The target was a type II toxin-antitoxin system RelE/ParE family toxin from Campylobacterales.

Target sequence: MQILKTTRFLEELEVILDFIAQDSLTQALLFFDKLDEVIFSLPDMPFKCRQSTKSNDANVRDLIFHGYVIPYRINHMKDRLEIIGIFSENEWGI

Starting nanobody, numbered sequentially along the chain: QVQLQESGGGLVQPGGSLRLSCAASGFTISSYSMYWVRQAPEKGLEWVSTIDRRNGETYYKDSVKGRFTVSRDNAKNTLYLQMNSLKPEDAAQYYCATLFLTRLSLIDYRGQGTQVTVSS

Here is the predicted structure of the unmutated complex.
């Protein structure tokens, strides 16, 4: 099962990386490396994360990473995981 | 091939001014957030300033606010750092930097740096 990082995810991730880089470029690189490692582990257990609270589709799951929500879709027809976006949990009103 | 080359460093007295330049090739600087970072002896790499790709907003470390100005000339594909009211604590090797995000990786590009020395 392959990973597809959508354009929306990459655009949203850039905003987060820019924010972190204002404190430390090293921390931005570490954040990316750790996030990417977790994303690439998802095909091993695609349903391990909770169903997305913004979708009635059981194939849309939310990965939680260091206060960020990463929604992804399990696409069985195309044999891939589609990483839809990334945003702060504060944007959920928590 | 992505390259960044800093210039404009030198020796100045306290209160003096310098303008650093960062010539970029292999990419368009207006499409990426650009950073100025510096490294002094016995100190780690320190963020100084950002110009944001999305809207051109500028951000500064508190200790340089009001003294330093980051800007870019898109026609020359060049980033600048105007440094005024220089202090001994500003002495460092200055680098311009960017982060390239692809679907596969995040890549840190920096130049060779330019030295700023502040002495009485």

Every binding outcome here, like every structure, came from prediction rather than measurement.

## Leu106Phe

The CDR3 mutation Leu106Phe underperformed the starting design in silico, so that design remained the template, the running best. Leu106 had nestled against the target's Leu17, Leu29 and Phe32, a hydrophobic patch on its helices. The variant could not be placed with confidence, and the rigid ring may have fitted this patch less well than leucine.

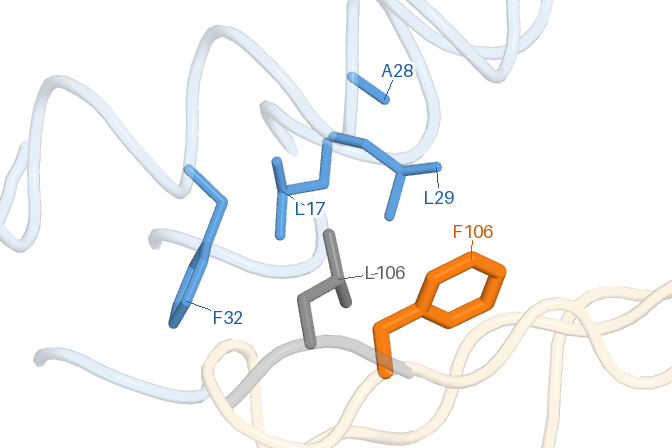
Leu106Phe laid onto the template's pose, with the old side chain in gray, the new one in orange, and target Leu17, Ala28, Leu29 and Phe32 in blue. These views use one predicted model apiece and draw its polar contacts as dashes; the text goes by what most predictions agree on, which may be fewer bonds.

## Leu104Arg

Leu104Arg, also in CDR3, outperformed the template in silico and replaced it. Both leucine and arginine only grazed target Phe32 and Asp36, while the binder's Arg103 lost its hydrogen bond to target Thr7. The contacts did not explain the gain, although a charged side chain may suit the rim of an interface better than a greasy one.

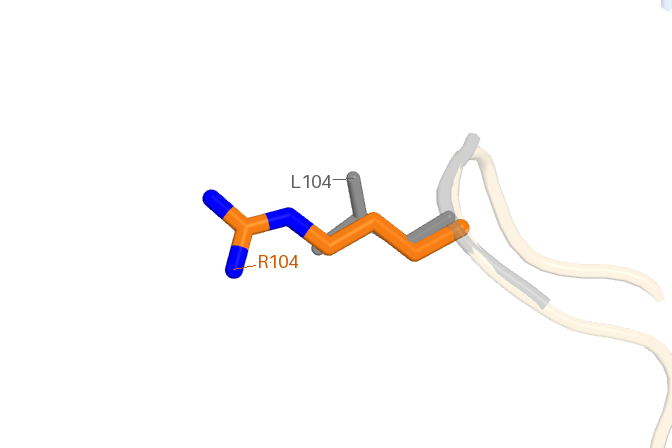
Leu104Arg, with no target residue near enough to be drawn.

## Tyr59Val + Ala97Arg + Ser105Phe

Together, Tyr59Val + Ala97Arg + Ser105Phe underperformed in silico. In the template, CDR2's Tyr59 rested on target Gln22, while Ala97 and Ser105 in CDR3 brushed target Leu25 and Phe32, respectively. No reliable complex emerged, and the effect of shrinking the tyrosine could not be separated from that of enlarging the two small residues.

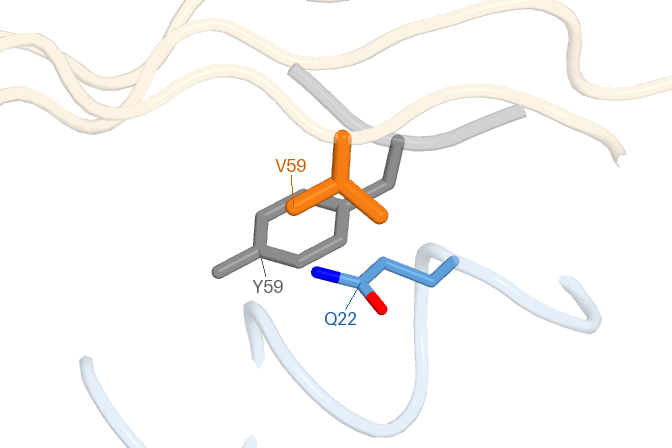
Tyr59Val beside target Gln22.

## Arg104Lys + Ser105Leu + Leu106Met

The variant Arg104Lys + Ser105Leu + Leu106Met underperformed by a wide margin in silico. Arg104 and Ser105 had made only glancing contact, whereas Leu106 sat against target Leu17, Leu29 and Phe32. That made the methionine a plausible suspect, but with simultaneous mutations and an uncertain binding geometry, this variant alone could not establish it.

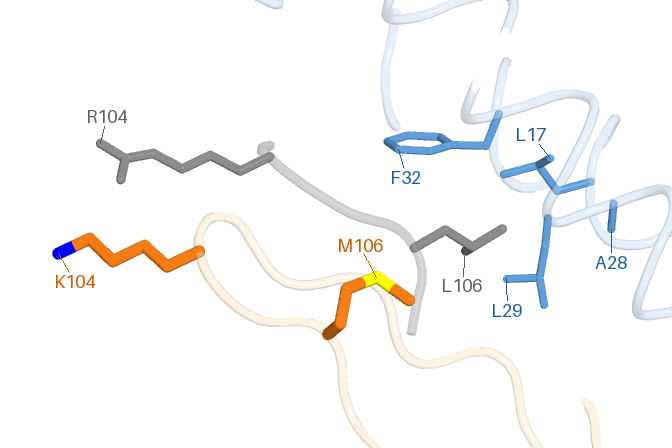
Leu106Met and Arg104Lys laid onto the template's pose, with target Leu17, Ala28, Leu29 and Phe32.

## Thr102Arg + Arg103Gly + Asp108Phe

In silico, Thr102Arg + Arg103Gly + Asp108Phe greatly underperformed the template. Arg103 had hydrogen-bonded to the backbone of Lys5, in a target strand, and leaned on target Leu10, which Thr102 also skimmed. Asp108 had lain against target Leu29. Glycine could have loosened CDR3, or the larger replacements crowded it, but the modelled complex was too uncertain to tell.

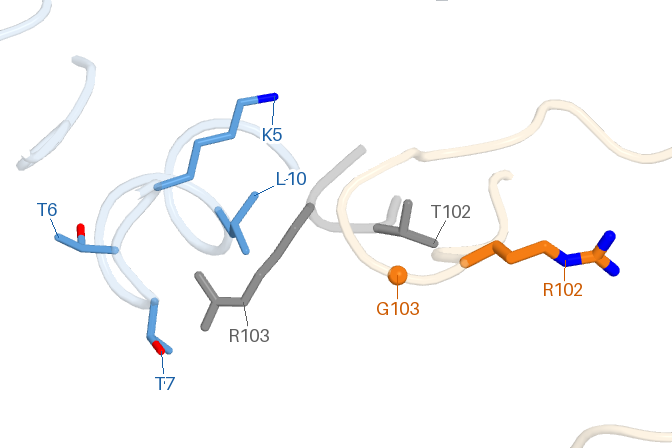
Arg103Gly and Thr102Arg superimposed on the template's pose, with target Lys5, Thr6, Thr7 and Leu10.

## Ser33Tyr + Ser105Trp + Asp108Trp

With Ser33Tyr + Ser105Trp + Asp108Trp, the nanobody underperformed heavily in silico. The template's Ser33, in CDR1, had formed a hydrogen bond with target Asp18, while Ser105 lightly touched target Phe32 and Asp108 met target Leu29. Large aromatic rings may not have fitted where short polar side chains had been, though there was no dependable structure to confirm this.

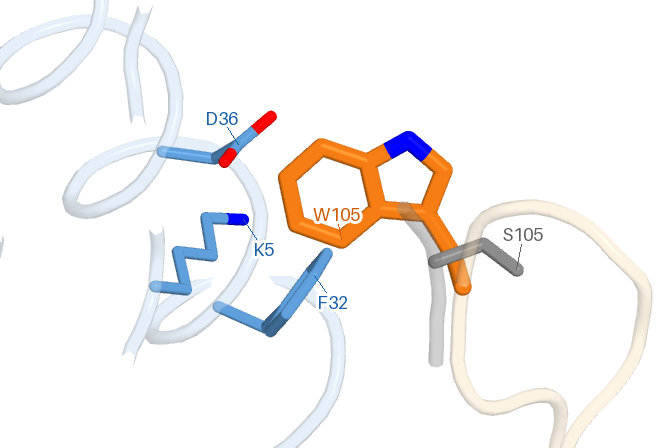
Ser105Trp laid onto the template's pose, near target Lys5, Phe32 and Asp36.

## Leu99Lys

The single CDR3 mutation Leu99Lys sharply underperformed in silico. Leu99 had made hydrophobic contact with target Leu25, and the variant's position on the target was left unresolved. A likely reason was that lysine brought a charge to a nonpolar spot, where giving up its surrounding water would be costly.

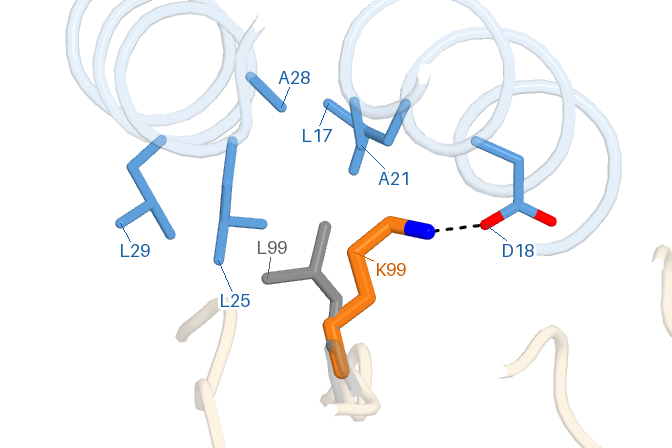
Leu99Lys among target Leu17, Asp18, Ala21, Leu25, Ala28 and Leu29.

## Leu101Pro + Arg103Phe + Leu106Ile

Combining Leu101Pro + Arg103Phe + Leu106Ile gave a variant that far underperformed in silico. Leu101 had been cradled by target Leu10, Leu13, Glu14, Leu17 and Phe32, with Arg103 at the target's strand and Leu106 on the hydrophobic patch. No trustworthy arrangement was predicted. Proline might have both removed packing and bent the loop, but its effect was not isolated.

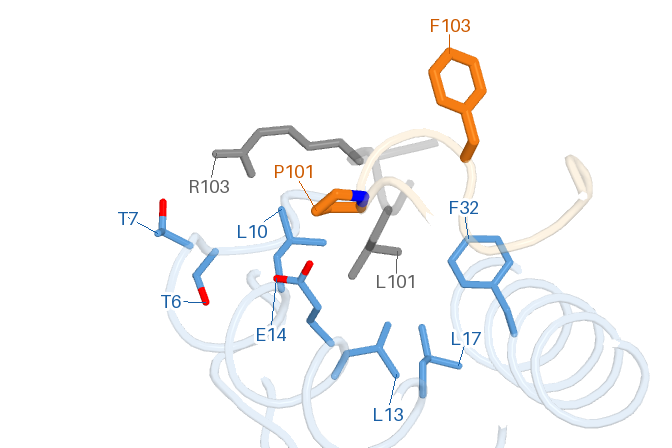
Leu101Pro and Arg103Phe overlaid on the template's pose, with target Thr6, Thr7, Leu10, Leu13, Glu14, Leu17 and Phe32.

## Arg103Ala

Arg103Ala roughly matched the template in silico and was not adopted. Alanine gave up the packing against target Leu10 but retained backbone hydrogen bonding to target Lys5. This suggested that the main chain mattered more here than the long, charged side chain.

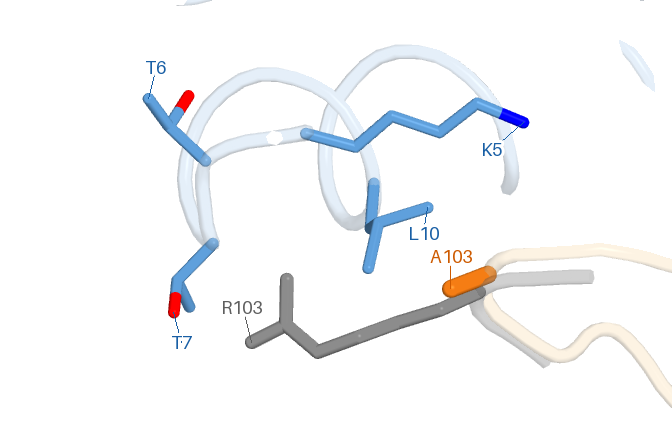
Arg103Ala next to target Lys5, Thr6, Thr7 and Leu10.

## Arg54Glu

A charge reversal in CDR2, Arg54Glu, underperformed in silico. Arg54 had scarcely reached target Val15, too faint a contact to account for the loss, and the variant's placement was uncertain. One possibility was that added negative charge was unwelcome near a target helix bearing Glu11, Glu14 and Asp18.

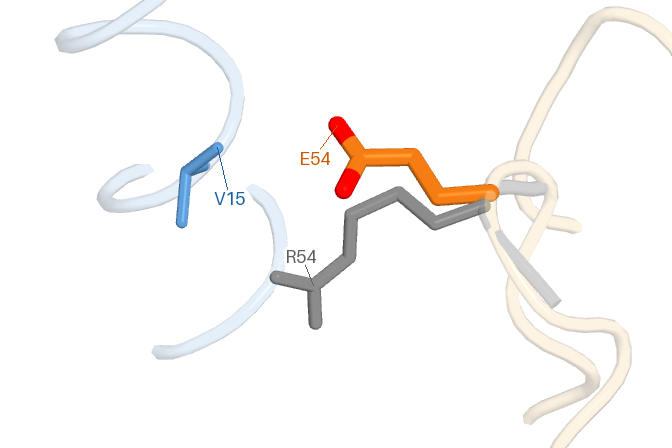
Arg54Glu beside target Val15.

## Asp108Glu

Asp108Glu strongly outperformed in silico and joined Leu104Arg in the template. Glutamate lay against target Leu29, as aspartate had, and the binder's Arg103 regained its hydrogen bond to target Thr7. That bond was a doubtful explanation, since Leu104Arg had improved the design while losing it. Perhaps the extra methylene let the side chain cover Leu29 while holding its charge nearer to solvent.

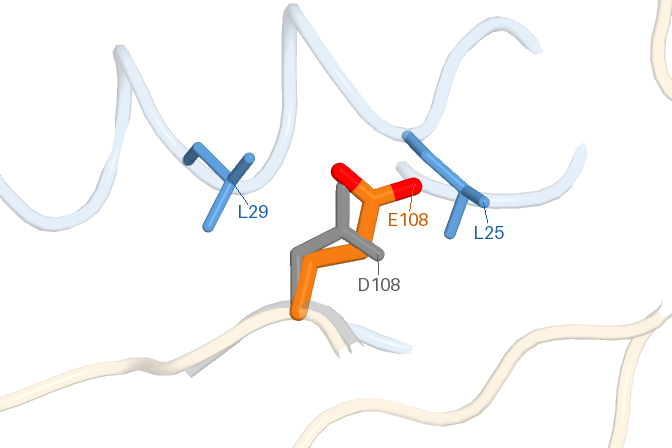
Asp108Glu with target Leu25 and Leu29.

## Leu106Met

On its own, Leu106Met severely underperformed the new template in silico. Where leucine had engaged target Leu17, Leu29 and Phe32, methionine yielded no convincing complex. Both side chains are hydrophobic and similar in size, so the patch appeared to favor leucine's branched shape over a flexible, unbranched chain.

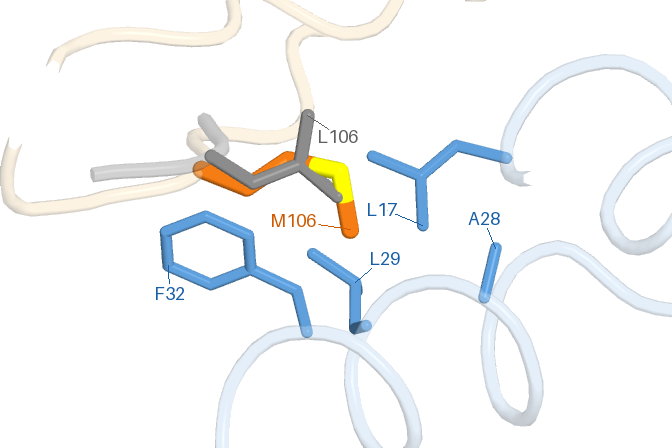
Leu106Met facing target Leu17, Ala28, Leu29 and Phe32.

## Glu108Trp

The Glu108Trp variant underperformed drastically in silico. Glutamate had rested on target Leu29, and tryptophan's contacts could not be reliably assigned. Despite the nonpolar neighbor, a bulky indole seemed a poor substitute for a slender, charged side chain.

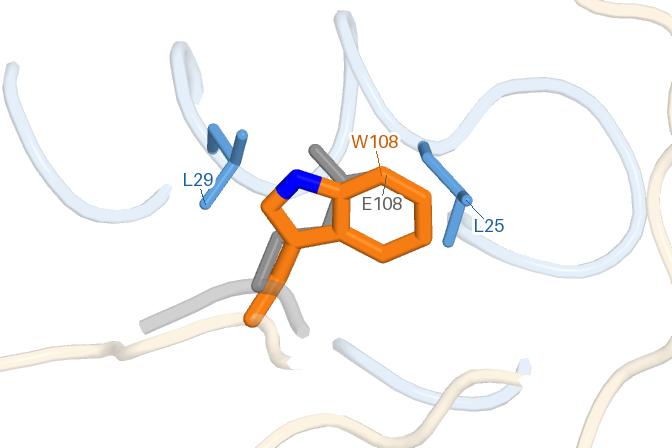
Glu108Trp with target Leu25 and Leu29.

## Leu106Ile

Leu106Ile, a swap between isomers, greatly underperformed in silico. Isoleucine still met target Leu29 and Phe32 but lost leucine's packing against target Leu17, probably because it branches closer to the backbone. Alongside phenylalanine and methionine, it pointed to a need for a precise shape at this position.

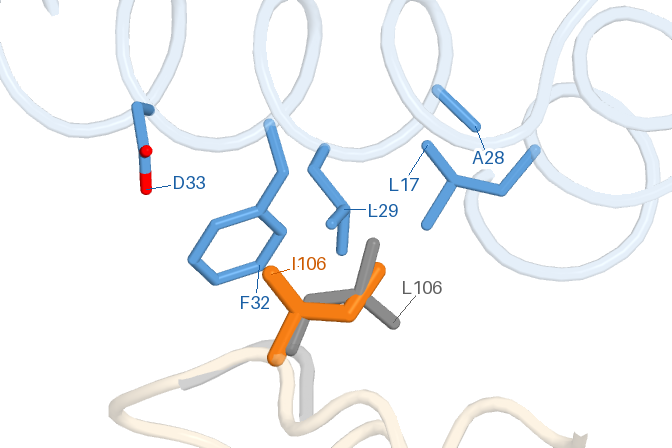
Leu106Ile with target Leu17, Ala28, Leu29, Phe32 and Asp33.

## Glu108Phe

In silico, Glu108Phe underperformed by a large margin. The ring kept the contact with target Leu29 and extended to target Leu25, while the bond between binder Arg103 and target Thr7 disappeared. Extra hydrophobic contact was therefore no guarantee of improvement. As with tryptophan, added bulk or lost charge may have outweighed it.

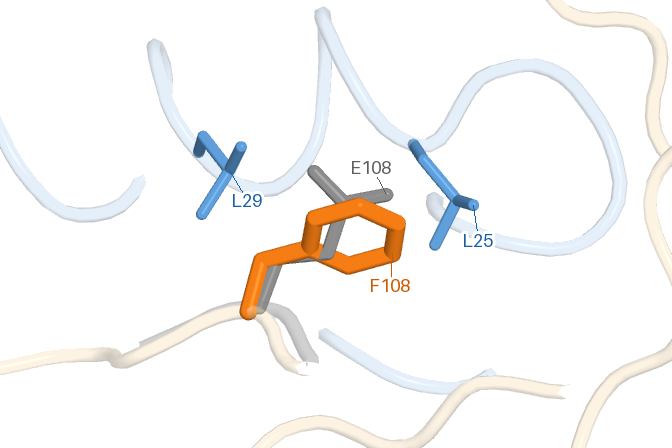
Glu108Phe alongside target Leu25 and Leu29.

## Tyr59Gln

Tyr59Gln performed about level with the template in silico, and tyrosine was retained. The ring's packing against target Gln22 gave way to a hydrogen bond with the same residue. The two ways of engaging that polar side chain appeared to be of similar value.

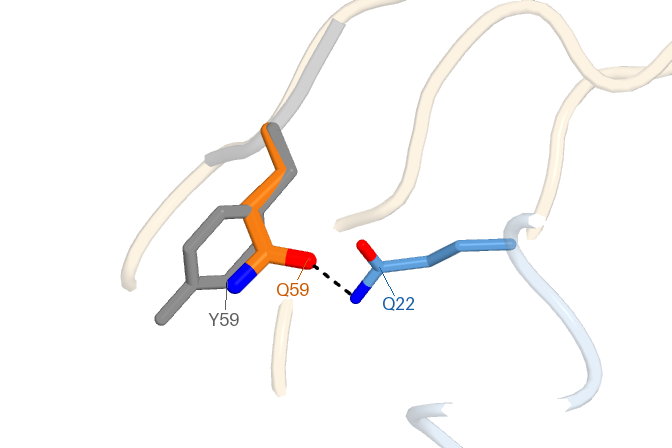
Tyr59Gln beside target Gln22.

## Glu108Ala

The truncation Glu108Ala underperformed in silico. Alanine still sat against target Leu29, so that contact alone did not explain glutamate's advantage. The loss was milder than with the aromatic residues. Taken with aspartate's showing, this suggested that length and charge together suited the site, and that excess bulk cost more than trimming.

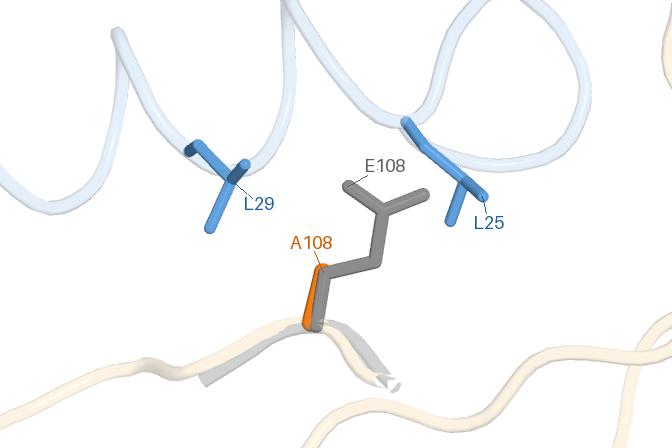
Glu108Ala near target Leu25 and Leu29.

## Asp52Glu + Ser105Thr + Ile107Thr

Asp52Glu + Ser105Thr + Ile107Thr outperformed the template in silico, and all three mutations were kept. Asp52 in CDR2 had sat close to the similarly charged target Asp18, whereas Glu52 made no persistent target contact. Thr105 grazed target Phe32 as serine had, and position 107 had no lasting contact either way. Relief of charge repulsion was a plausible contributor, but no variant tested these mutations separately.

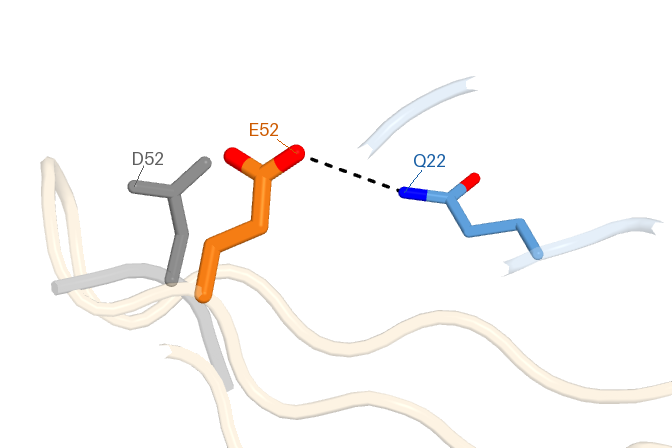
Asp52Glu with target Gln22.

## The resulting design

The best design carried Asp52Glu + Leu104Arg + Ser105Thr + Ile107Thr + Asp108Glu and far outperformed the starting nanobody in silico. Its interface was confidently predicted, and in that model the binder's Arg104 rested against target Phe40.

Final sequence: QVQLQESGGGLVQPGGSLRLSCAASGFTISSYSMYWVRQAPEKGLEWVSTIERRNGETYYKDSVKGRFTVSRDNAKNTLYLQMNSLKPEDAAQYYCATLFLTRRTLTEYRGQGTQVTVSS

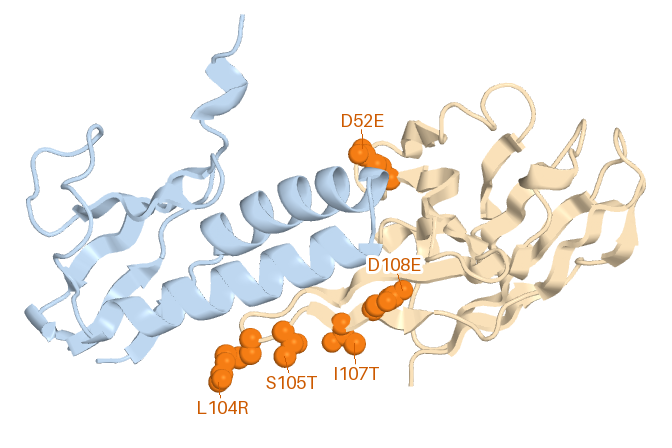
The whole final complex, with the target in pale blue, the binder in pale orange and the side chains that differ from the start as orange spheres.

## What the predictions favored

The predictions favored CDR3 leucines on the target's hydrophobic helical face. Binder Leu99 covered target Leu25, Leu101 sat among target Leu10, Leu13, Glu14, Leu17 and Phe32, and Leu106 bridged target Leu17, Leu29 and Phe32. Position 106 preferred leucine to every alternative tried, while the case for Leu101 rested mainly on its contacts. At binder position 108, beside target Leu29, glutamate did best and gave the only large single gain.

Polar contacts surrounded this core in the model. Binder Ser33 and Tyr35 hydrogen-bonded to target Asp18, Arg53 formed a salt bridge with target Glu14, and the backbone at position 103 bonded to target Lys5. From the framework, Val37 and Trp47 leaned on target Leu25 and Gln22, respectively. The binder tolerated alanine at 103 and glutamine at 59, and did better with arginine than leucine at 104.

The predictions argued against lysine at binder position 99, even conservative replacements at 106, and aromatic rings at 108. More tentatively, they disfavored negative charge in CDR2 close to the target's acidic helix. Overall, they appeared to reward exact side-chain shape and well-placed charge over added hydrophobic bulk.